The target is the ubiquinol-cytochrome C chaperone from Hyphomicrobiales.

Target sequence: MALPQPGALVKRVEVGVTPEHGFGKAGPARGRARDVRVIFGLFGRSRERRAPVDALFARLAEASRQPALYRSCGVPDTFEGRFESLTLHLFLLLRRLRDLPAPAADLSQELVDACFAYLELGFRNGGVSDIAVPKRMKKIGQSLYGRLKAYEAALDEPGPEALIEALRRNVGAGEGAEQLARYALDSAERLAGRDLAAILSEGQLFPTLTAGETRHDA

Starting minibinder: MTLKEYVRRMMEELSNRDRFFNRVLIEAYLQGDREEADELAEQVMELMDEGDFDGIADLLEEHYEFVDDD

Every structure and outcome here is a computed prediction, untested at the bench.

## Positions 22 and 25

Would we regret ordering N to Y at position 22 with L to T at position 25? Probably; predicted binding gets far worse. In the starting design, our template, these helix 2 residues rest against the target's F116 and Y145, respectively. The candidate has no reliable placement on the target. Tyrosine may crowd its site, or threonine may cover Y145 poorly, but we cannot separate the effects.

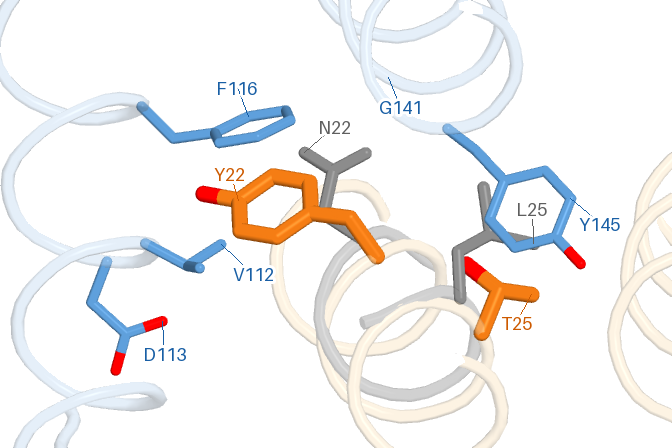
N to Y at position 22 and L to T at position 25, with old side chains gray, new ones orange and target residues, including F116 and Y145, blue. Dashes in these pictures mark polar contacts in a single prediction; a bond that most other predictions lack is treated as absent in the text.

## Position 45

Would M to E at position 45 make binding worse or better? Worse, by prediction. M45, in helix 3, lies against the target's Q142, and with glutamate the binder's placement becomes uncertain. A charge probably suits this spot less than a flexible, nonpolar chain.

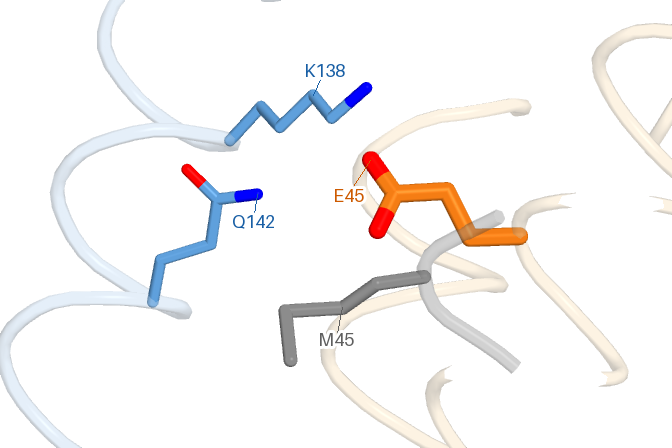
M to E at position 45, beside target K138 and Q142.

## Position 38

With D to P at position 38, would the binder hold on more firmly? No, the modelled hold is less firm. D38 hydrogen-bonds to the target's Y145 and forms a salt bridge with its K149. Proline can do neither and may distort helix 3, which could explain why no clear binding arrangement emerges.

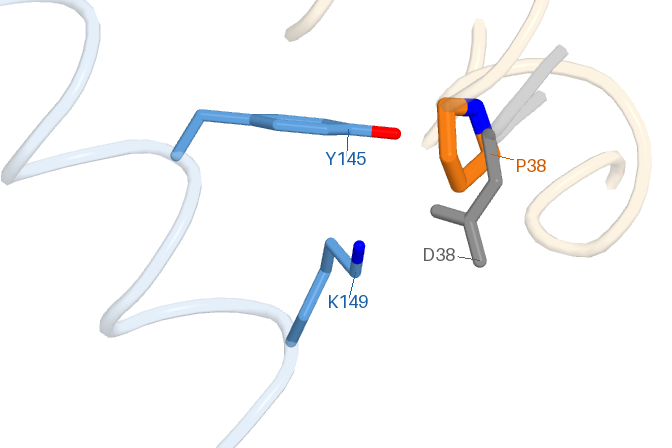
D to P at position 38, overlaid on the template's pose near target Y145 and K149.

## Position 30

Would L to D at position 30 strengthen the grip? No, the predicted grip weakens greatly. L30, in helix 2, sits against the target's R98 and S108. Although aspartate might seem a partner for arginine, the candidate cannot be placed with confidence, suggesting that leucine's nonpolar bulk matters more.

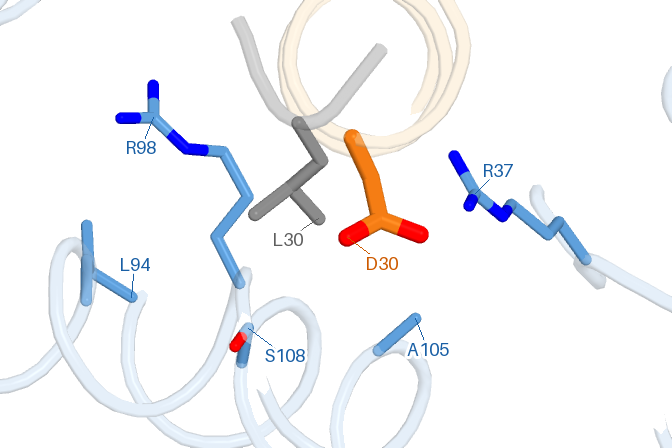
L to D at position 30, overlaid on the template's pose near target L94, R98 and S108.

## Positions 23 and 26

Would you expect R to V at position 23 with I to E at position 26 to destabilise the complex? Yes, it is predicted to be much less stable. From helix 2, R23 hydrogen-bonds to the target's I39 backbone and pairs with its D113, while I26 meets target Q109 and V112. The candidate's placement is unresolved. Losing arginine's polar bonds, burying a charge, or both could be responsible.

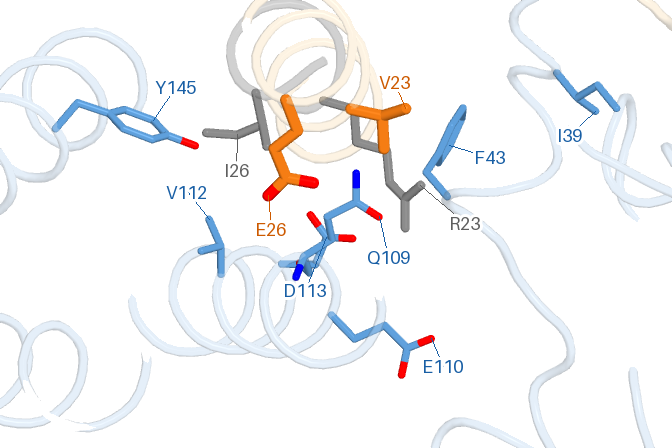
R to V at position 23 and I to E at position 26, among target I39, Q109, V112 and D113.

## Positions 27 and 67

Is E to M at position 27 with V to E at position 67 an order we would regret? Probably; computed binding gets worse. In helix 2, E27 pairs with target R37 and touches target I39, whereas M27 only grazes target Q109. In the binder's strand, V67 bonds backbone to backbone with target A8 and leans on target V10; E67 instead pairs with R37, and the binder shifts. Lost strand pairing is a plausible cost, though neither substitution is tested alone.

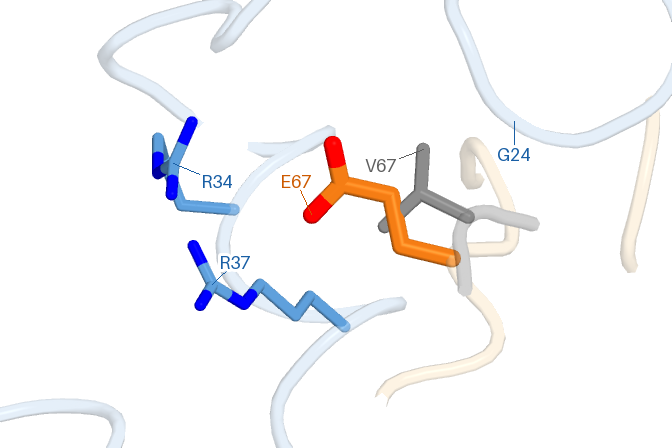
V to E at position 67 near target R34 and R37, with the old binder overlaid on the new pose.

## Position 63

Hypothetically, is binding better or worse with H to Q at position 63? Neither, the prediction says, so the template stays. At the end of helix 4, both residues make a backbone hydrogen bond with target R12. Glutamine adds a hydrogen bond to target K11, with no evident benefit.

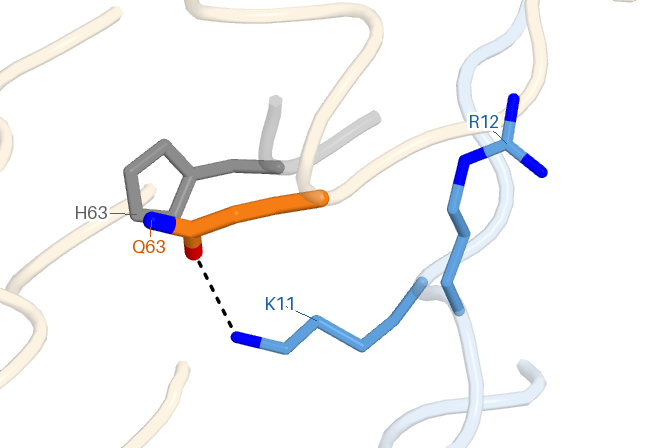
H to Q at position 63, beside target K11 and R12.

## Positions 41 and 64

Given A to R at position 41 and Y to F at position 64, would the hold be firmer? No, it is predicted to be far looser. A41, in helix 3, sits against target Y145, while Y64, in the strand, lies along target L9, V10 and K11. No dependable complex emerges. Arginine may be too large for alanine's space, but the missing tyrosine hydroxyl could also matter.

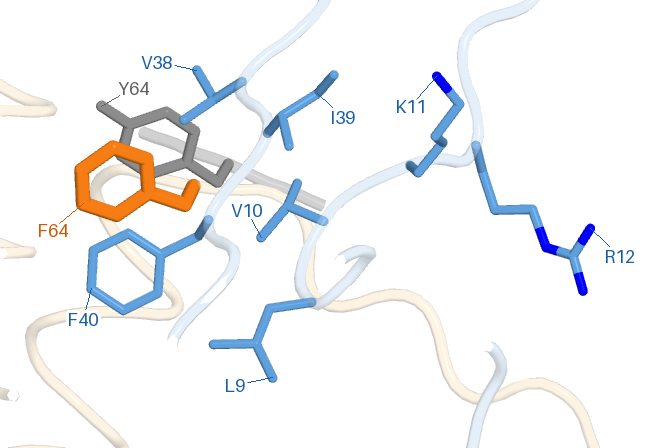
Y to F at position 64, near target L9, V10, K11 and I39.

## Position 29

Does Y to R at position 29 tighten the grip? Yes, predicted binding strengthens greatly, and this candidate becomes the template. Y29, in helix 2, hydrogen-bonds to the target's R98 and E152 and touches its Y145 and L148. R29 lies along target Y145 and K149 and forms a salt bridge with E152.

The whole binder also shifts: its R19 pairs with target E120 and its V24 meets target L9 and F40, while contacts such as binder F21 with target Q142 disappear. The gain may reflect this reseating as much as the new charge.

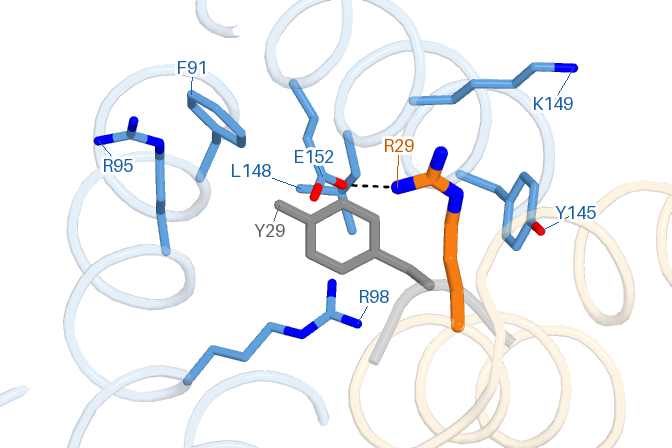
Y to R at position 29, among target R98, Y145, K149 and E152.

## Position 27

Should we expect E to T at position 27 to destabilise the complex? No, predicted stability is about the same, and the template keeps glutamate. In the shifted arrangement, either residue touches target V38 and Q109, so the charge seems dispensable. Binder V24 loses touch with target F40 at no apparent cost.

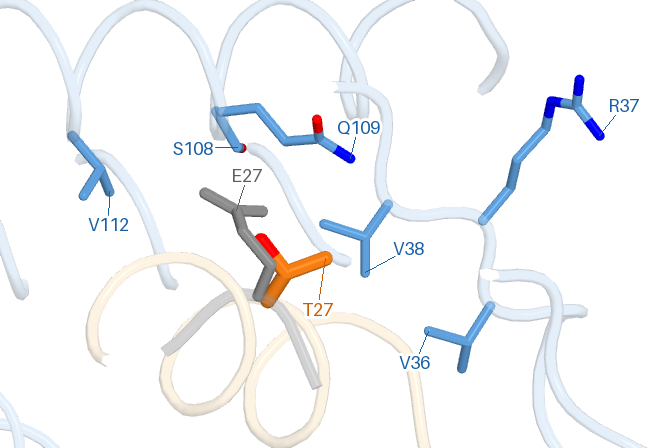
E to T at position 27, near target V38 and Q109.

## Position 66

Would I regret ordering F to V at position 66? Probably; modelled binding gets worse. The strand's F66 covers target G7 and L9, which valine only brushes. Contacts elsewhere come and go, but losing the broad aromatic surface is the simplest explanation.

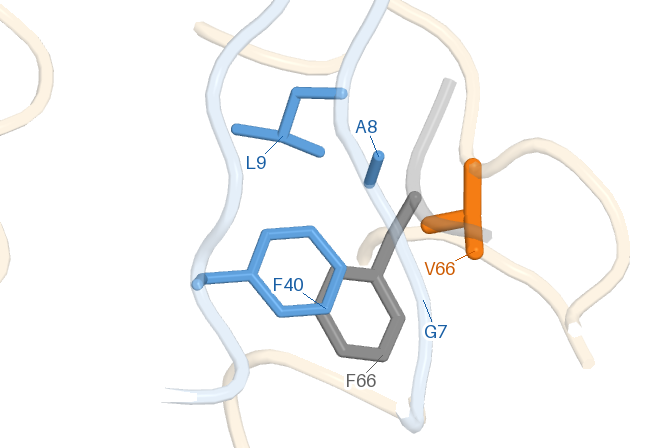
F to V at position 66, beside target G7, A8 and L9.

## Position 63 again

What about H to N at position 63: better or worse? Far worse, by prediction. The backbone bond to target R12 survives, while elsewhere binder R23 loses contact with target F40 and other contacts appear. Since glutamine is tolerated here on the earlier template, histidine itself may not be essential, and the contacts do not explain so large a drop.

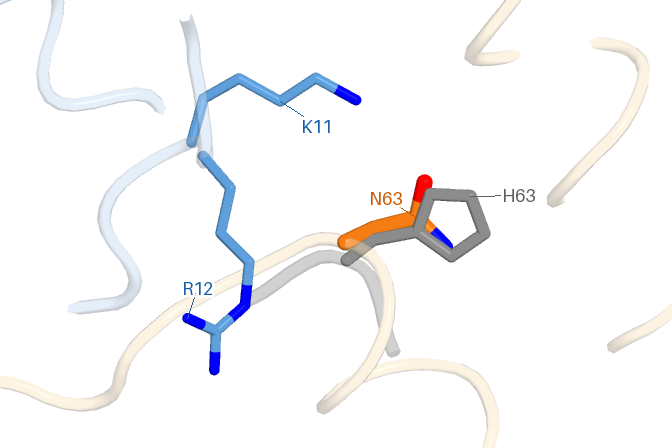
H to N at position 63, beside target K11 and R12.

## Positions 18 and 27

With D to Y at position 18 and E to M at position 27, would the binder hold more firmly? Yes, the computed hold is firmer, and both substitutions enter the template. In helix 2, D18 touches target K138, and tyrosine extends to target P134 as well. M27 keeps target Q109 and trades target V38 for S108. Binder N22 also gains a hydrogen bond to the target's M137 backbone. Added nonpolar surface may help, but neither substitution can claim the credit alone.

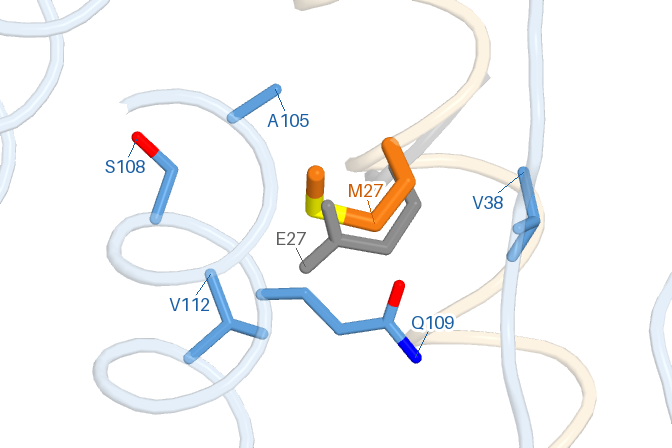
E to M at position 27, near target V38, S108 and Q109.

## Position 26

Would I to K at position 26 strengthen the grip? No, the predicted grip is far weaker. I26 now nestles among the target's V112, F116, L144 and L148, and with lysine the binder finds no convincing seat. Burying a charge in this hydrophobic patch is probably costly, a reading that also fits the earlier candidate carrying glutamate here.

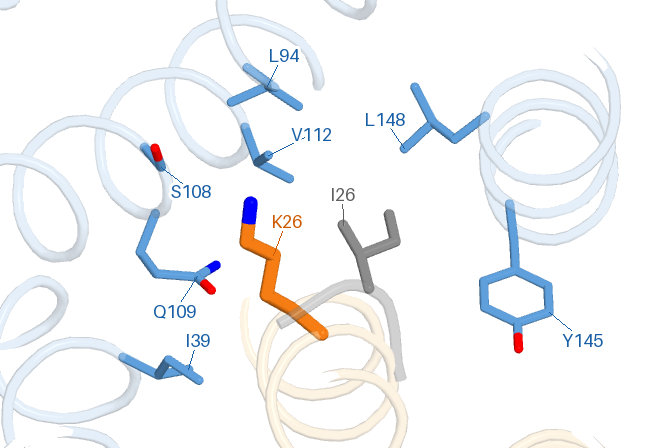
I to K at position 26, among target V112, Y145 and L148.

## Position 14

Would you expect L to E at position 14 to destabilise the complex? No, it is predicted to be more stable, and the substitution is kept. Both residues touch target P134 from helix 2. Nearby, binder S15 gains a hydrogen bond to target E120 and binder R19 a salt bridge with target D113, while binder N22 loses its bond to target M137. Glutamate makes no salt bridge with the target itself, so the benefit may be indirect.

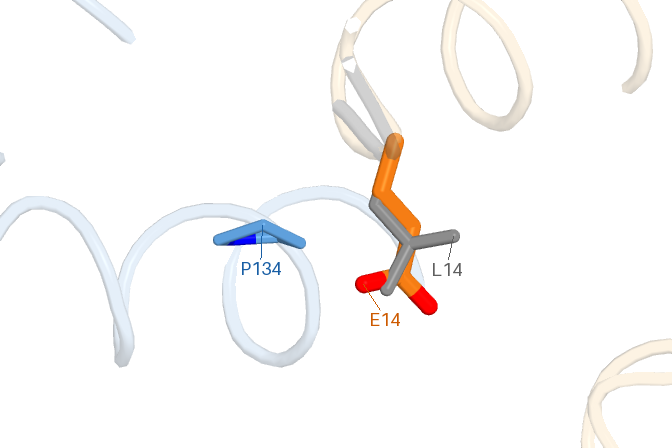
L to E at position 14, beside target P134.

## What does this target want?

The best design carries L to E at position 14, D to Y at position 18, E to M at position 27 and Y to R at position 29. It is predicted to bind far better than the start, with a confidently modelled interface.

Final sequence: MTLKEYVRRMMEEESNRYRFFNRVLIMARLQGDREEADELAEQVMELMDEGDFDGIADLLEEHYEFVDDD

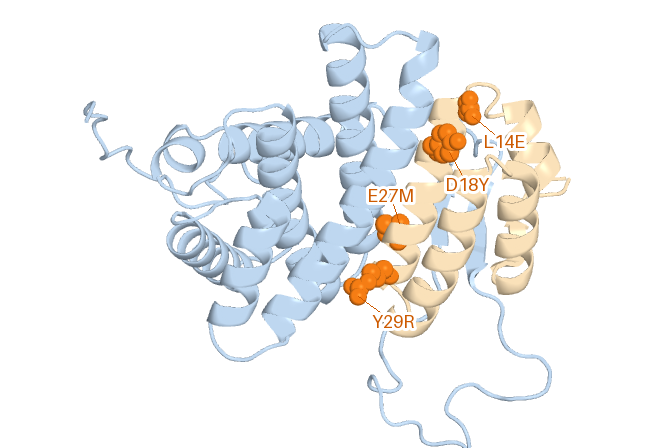
The final complex, with the target pale blue, the binder pale orange and side chains that differ from the start as orange spheres.

The predictions favor a binder whose helix 2 combines nonpolar anchors with well-placed arginines. I26 fills the target patch around V112 and F116, and L30 meets target L94. R19 and R23 pair with target D113, and R19 also with target E120. Arginine at position 29 gives the clearest gain, though in the final complex it lies along target Y145 and K149 while binder R34 pairs with target E152. Glutamate is favored at position 14, as are Y18 and M27 taken together.

In helix 3, the predictions favor keeping D38 opposite target K149, M45 against target Q142 and, less certainly, a small residue at position 41. Binder residues 63 to 67 run along the target's A8 to R12 through backbone hydrogen bonds, with Y64 and F66 supplying aromatic cover.

They argue against charge at binder position 26, acidic residues at 30 and 45, proline at 38, asparagine at 63 and a small side chain such as valine at 66.